# Nanobody variants against ComFB

The target was the competence protein ComFB from Bacillales. Its site was a mostly helical surface, formed by two stretches far apart in sequence together with their adjoining loops.

Target sequence: MTEPILVNVTEEIVHGLVRFLLFGPEYQTFCHCEKCEMEIAAYTLNRLPSNYVSTAEAREEVYNKLNNPIYISLLNKEIIRAIYAVGKSQNHS

Starting nanobody (VHH, 119 residues): QLQLVESGGGLVQPGGSLRLSCEASGFTSPVPVLYWYRQAPGKQRELVAFIFSDGSTRYADSVKGRFTISRDNAKNTVYLQMNSLRPEDTAIYYCVTFQIGSSGITFYWGKGTPVTVSS

Predicted complex (target, then binder):
Amino acid sequence: MTEPILVNVTEEIVHGLVRFLLFGPEYQTFCHCEKCEMEIAAYTLNRLPSNYVSTAEAREEVYNKLNNPIYISLLNKEIIRAIYAVGKSQNHS
Amino acid sequence: QLQLVESGGGLVQPGGSLRLSCEASGFTSPVPVLYWYRQAPGKQRELVAFIFSDGSTRYADSVKGRFTISRDNAKNTVYLQMNSLRPEDTAIYYCVTFQIGSSGITFYWGKGTPVTVSS
């Protein structure tokens, strides 16, 4: 019997895109790269609707639904906002 | 097959202009967002500009007022007009997009087009 999963598709998308927008494979300037990435992701996720699914079929359906210009624009704008917000906080510490 | 192909790079004197093109083939049209990145020798990749399918744009501070990104949705092509070029703009320029597919996010990178700004 296949064990059910619980996945937030929005979280998967945000983690992937944050790495793309902020961190290239060769960024070595942030000793706190994982911490900053998580703070950016958390800031972003608190401003986007969640998309929890419990099956592979539902996960696929949500990915297809979110592949649209309106969502992608919102996603990019919220991640960039989060990058600036977290960057200001890190500059104070 | 999904491809991004950059063109229009070359050698130019400081203060000169170049127009880069990125043709997207095989993608579902319109491409929702397309980015220009650049990478100078020995440096990290840097976001330059990006454009949404509705025509709205964003620019890195280092290029604002000098570079203009635009798109032709009928050709699924994005352009980067680079004016008032400086030696610091020397880099390989990449166009990049992503798709939210049935099983995740896929990033597509072009092979790059080199730009050299030198006297």

All structures and effects here came from a structure prediction model, and binding was never measured. Residues were numbered sequentially along each chain, not by an antibody scheme. Each variant was built on the incumbent, the best design up to that point.

## The CDR3 loop

S102H, in the binder's CDR3, was predicted to be neutral, and the starting design remained the incumbent. The mutation replaced a small hydroxyl side chain with an imidazole ring. Neither design could be placed reliably on the target, so there were no contacts to compare.

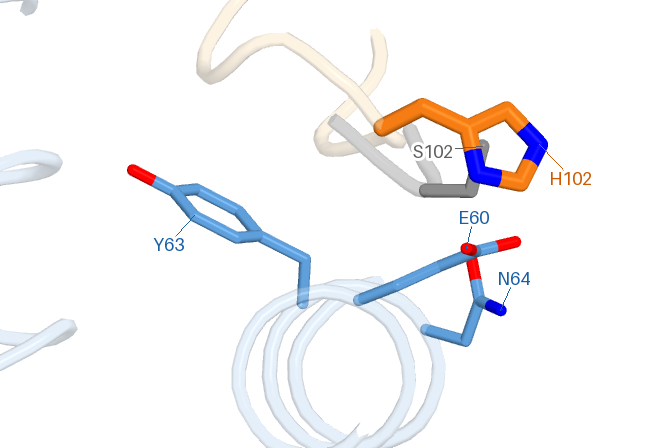
S102H near target E60, Y63 and N64, with the old side chain in gray, the new one in orange and target residues in blue. The close-ups each come from a single predicted structure, whose polar contacts are dashed; the description keeps to bonds found in a majority of the models.

I100E, in the same loop, was computed to be unfavorable and was dropped. The binding geometry was still uncertain. Putting a carboxylate in place of a hydrocarbon may have removed useful nonpolar surface, but no contacts could confirm that.

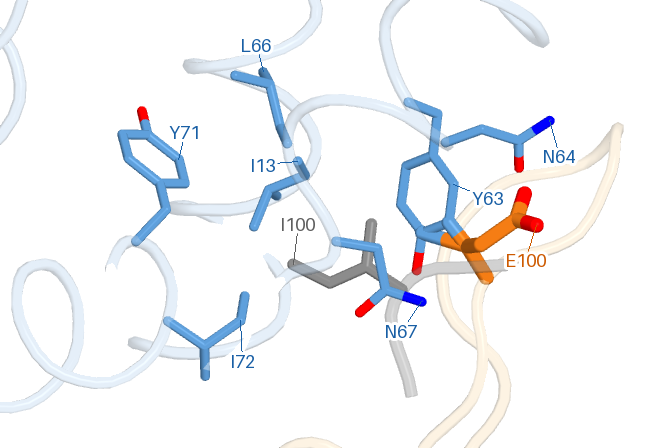
I100E with target I13, Y63, N64, L66, N67, Y71 and I72.

For F107N, further along CDR3, the predicted effect was negative, so F107 stayed. An aromatic ring had given way to a small polar amide. With no dependable model of the complex, lost hydrophobic packing was only a possible explanation.

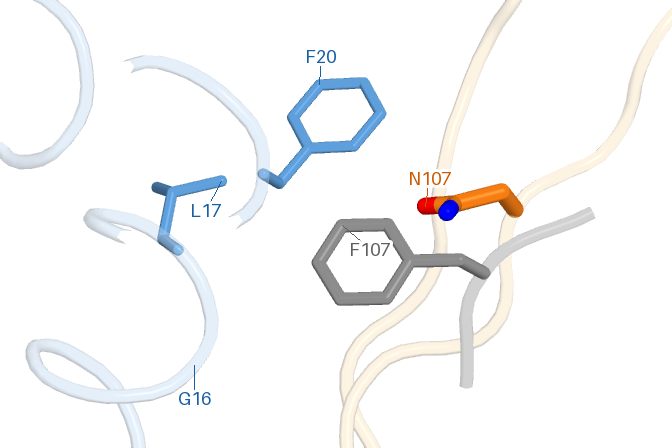
F107N beside target G16, L17 and F20.

With I100L, predicted affinity was far higher, and this variant became the incumbent. The nanobody now took up a defined position. Its L100 lay against target I13, Y63, L66, N67 and Y71, and its backbone formed a hydrogen bond to N67. Leucine and isoleucine are isomers, but leucine branches one carbon further from the backbone, so the gain probably reflected shape more than hydrophobicity.

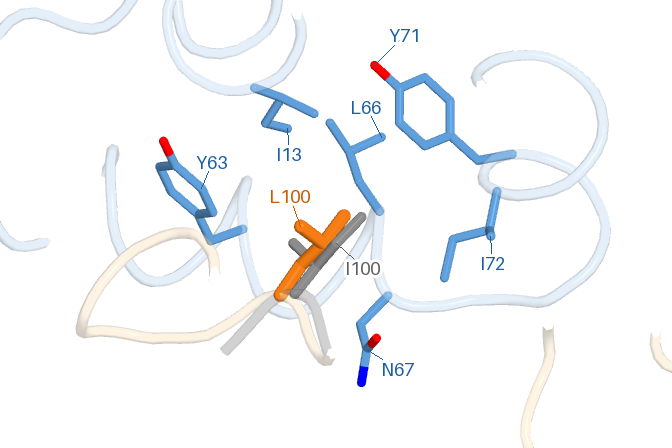
I100L among target I13, Y63, L66, N67, Y71 and I72.

## CDR2 position 58 and the CDR3 contacts

R58F, in CDR2, was computed to be favorable and was carried forward alongside L100. The arginine had made no persistent contact, whereas the phenylalanine rested against target I80 and Y84. An aliphatic side chain and an aromatic ring plausibly offered a better partner for phenylalanine than for a flexible cation. The gain came despite the loss of a hydrogen bond from the binder's S102 backbone to target R59.

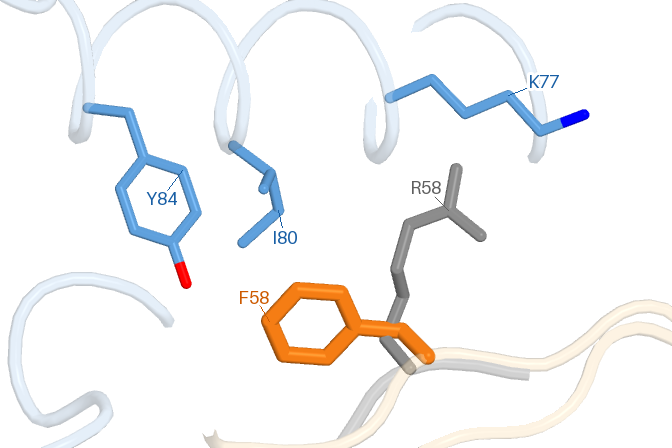
R58F with target K77, I80 and Y84.

The modelled interaction got weaker with L100I, which restored the starting residue, and leucine was retained. In this background isoleucine could be placed, and it kept the backbone hydrogen bond to target N67. It touched target I72 but no longer reached L66, while binder I105 picked up target I13. The missing L66 contact suggested one reason why the β-branched isomer fitted less well.

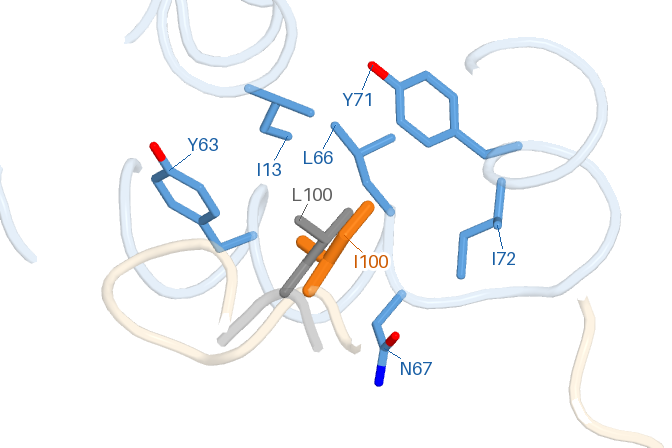
L100I among target I13, Y63, L66, N67, Y71 and I72.

F58K was predicted to be damaging, and the incumbent kept F58. The packing against target I80 and Y84 disappeared, and lysine, like arginine before it, found no lasting partner. The two cationic residues together supported the inference that this patch rewarded nonpolar contact.

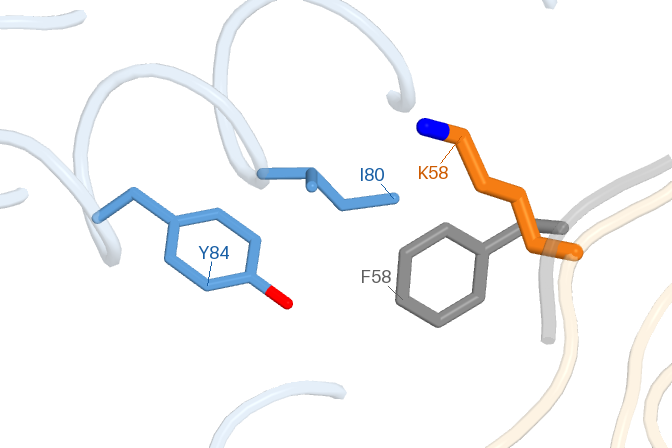
F58K beside target I80 and Y84.

S102H, now made on the incumbent carrying L100 and F58, left predicted affinity about the same and was not adopted. Serine had already touched target E60, and histidine kept that contact while adding a hydrogen bond to it. Binder I105 also gained contacts with target I13 and G16. The new bond may have brought little because both polar groups had to give up bonds to water to form it.

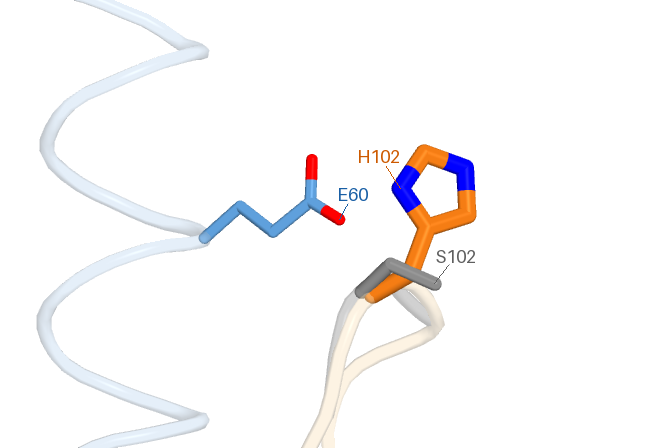
S102H next to target E60.

## The CDR1 and CDR2 surface

Y35H, in CDR1, had a strongly negative predicted effect and was discarded. Tyrosine had lain against target F20 and L21 while hydrogen-bonding to N76, thereby bridging the two stretches of the site. Histidine kept only F20, presumably because its shorter side chain could not span the same distance. New contacts from binder I105 to target I13 and G16 did not compensate.

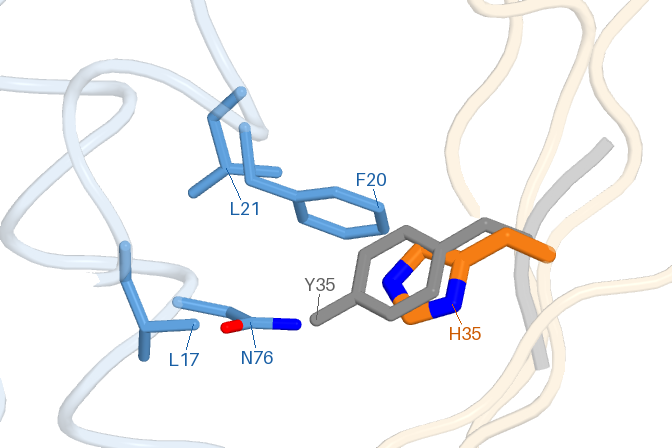
Y35H with target L17, F20, L21 and N76.

The CDR2 mutation S53M was predicted to be tolerated, with no clear gain, so S53 remained. Serine had only grazed target P69, and the longer methionine made fuller contact with it. Covering more of this proline apparently added little.

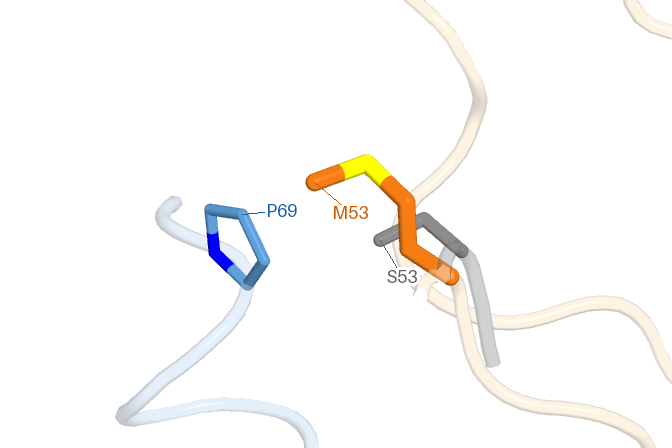
S53M next to target P69.

P32L in CDR1 and F52L in CDR2, made together, were predicted to be advantageous, and both entered the incumbent. Binder P32 had touched target P69 and I72, and leucine extended that contact to the loop residues N67 and N68. At position 52, leucine met the same target residues as phenylalanine: S73, N76 and K77.

CDR3 contacts changed too. Binder L100 gained target I72, I105 gained I13, and S102 formed a hydrogen bond to N64. Wider coverage at 32, release of proline's backbone constraint or an easier fit at 52 could each have helped, but neither mutation was tested alone.

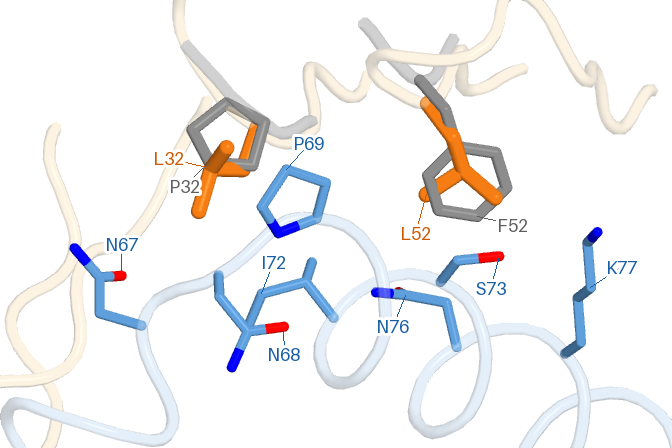
P32L and F52L with target N67, N68, P69, I72, S73, N76 and K77.

F58W was computed to be neutral, and the incumbent stood. Tryptophan contacted target I80 but lacked phenylalanine's contact with Y84. Its larger ring may have made up the difference, consistent with a preference here for aromatic over cationic side chains.

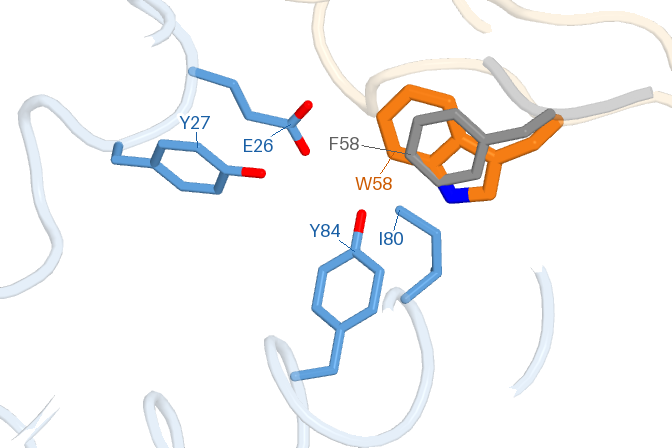
F58W with target E26, Y27, I80 and Y84.

## Around target Y63 and N67

Predicted affinity was lower with L100T, which was not kept. Threonine preserved packing against target I13 and Y63 and the backbone hydrogen bond to N67, and it added hydrogen bonds to the backbones of Y63 and N67. However, it gave up leucine's packing against L66, N67, Y71 and I72. Filling this largely nonpolar pocket seemed to matter more than adding polar bonds within it.

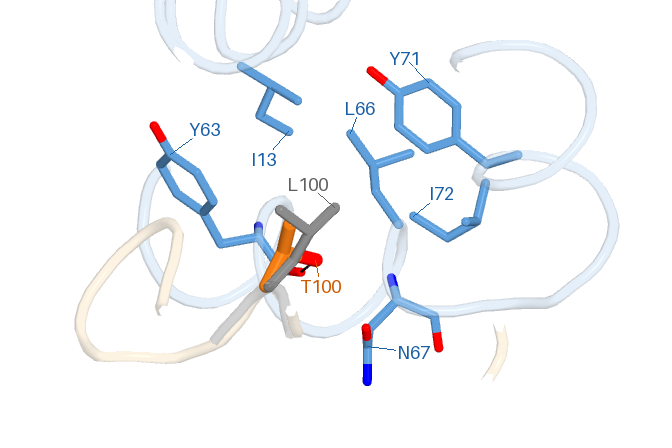
L100T among target I13, Y63, L66, N67, Y71 and I72.

When L52Q and L100Q were combined, the modelled interaction got much weaker, and both leucines stayed. Binder Q52 touched and hydrogen-bonded to target S73 and N76 but lost K77. Q100 bonded to the backbones of target Y63 and L66, yet packed only against Y63 and N67 and lost its backbone bond to N67. Binder S102 exchanged its bond to target N64 for a backbone bond to R59.

The amides probably cost more in desolvation and lost packing than their hydrogen bonds returned. That reading matched the other variants at position 100, although the damage could not be divided between the two mutations.

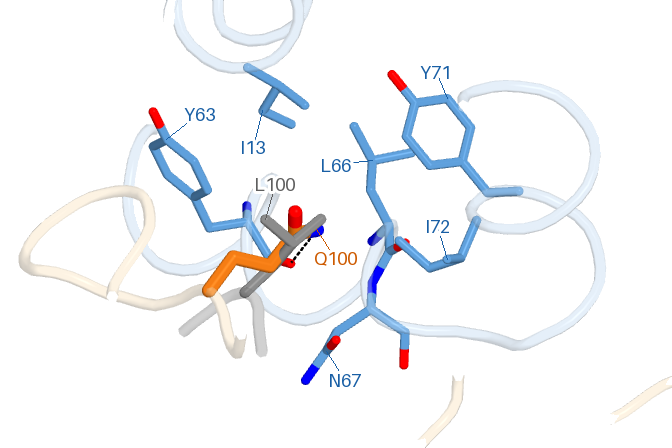
L100Q among target I13, Y63, L66, N67, Y71 and I72.

L32N in CDR1, paired with S103R in CDR3, had essentially no predicted effect, and neither was carried forward. Asparagine held on to target P69 and I72 but lost N67 and N68, and binder S102 lost its bond to target N64. Position 103 did not engage the target consistently as either serine or arginine. The contacts did not explain why these losses were tolerated, which was a further reason not to credit L32 alone for the earlier paired gain.

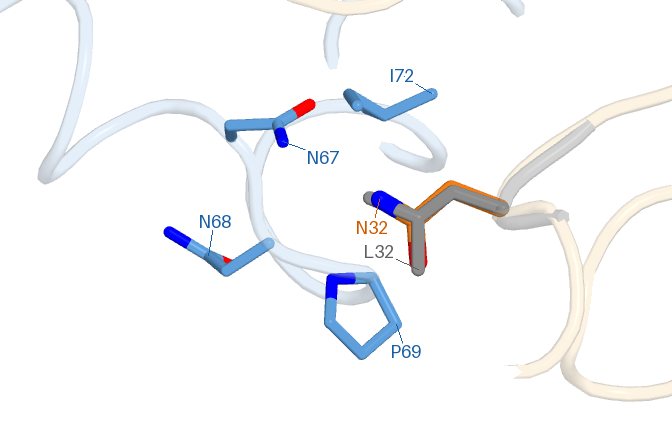
L32N beside target N67, N68, P69 and I72.

The CDR3 pair S102N and G104F left the modelled interaction about as strong as before, so the incumbent was unchanged. Serine's contact with target E60 and its bond to N64 gave way to a bond from the N102 backbone to N64, while binder S103 gained a bond to the E60 backbone. Phenylalanine at 104 only brushed target Y63, as glycine had. This part of the loop appeared able to trade one polar contact for another, and the added ring found little to cover.

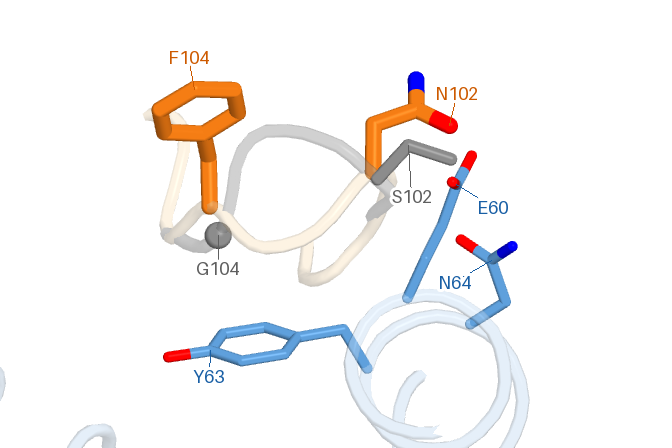
S102N and G104F with target E60, Y63 and N64.

## The whole interface

The best design overall carried P32L, F52L, R58F and I100L. Its predicted affinity was far higher than that of the start, and its interface was modelled with confidence.

Final sequence: QLQLVESGGGLVQPGGSLRLSCEASGFTSPVLVLYWYRQAPGKQRELVAFILSDGSTFYADSVKGRFTISRDNAKNTVYLQMNSLRPEDTAIYYCVTFQLGSSGITFYWGKGTPVTVSS

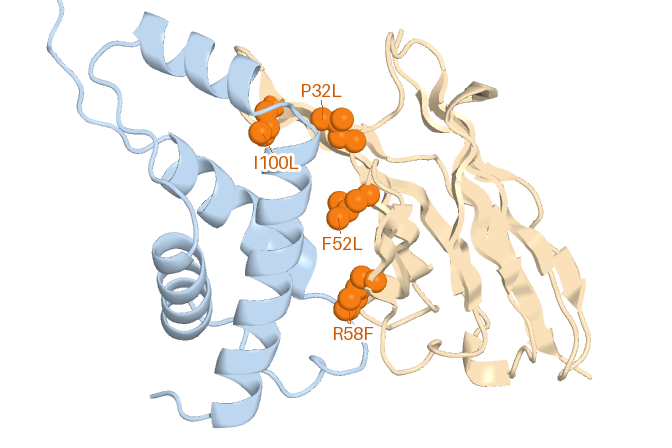
The final complex, with the target in pale blue, the binder in pale orange and the side chains that differ from the start as orange spheres.

The predictions favored a binder that covered ComFB's nonpolar patches with well-fitting side chains. The clearest preferences were at three binder positions. Position 100 did best with leucine, in the pocket lined by target I13, Y63, L66, N67, Y71 and I72. Position 35 favored tyrosine, which reached target F20 and L21 while hydrogen-bonding to N76. Position 58 favored an aromatic ring against target I80, with phenylalanine also reaching Y84.

Leucines at binder positions 32 and 52 were favored as a pair, although their separate roles stayed unresolved. Binder F107 covered target L17 and F20 in the final model, which may explain why asparagine fared worse there. Binder Y37, V96 and W109 also surrounded target F20 but were never varied. Nor was binder D61, which sat close to the like-charged target E26.

The predictions argued against polar, charged or β-branched residues at 100, shortening Y35 to histidine, cationic residues at 58 and a small amide at 107. The mutations tried at 53 and 102–104 made little difference. Added hydrogen bonds did not raise predicted affinity when they came at the expense of nonpolar packing.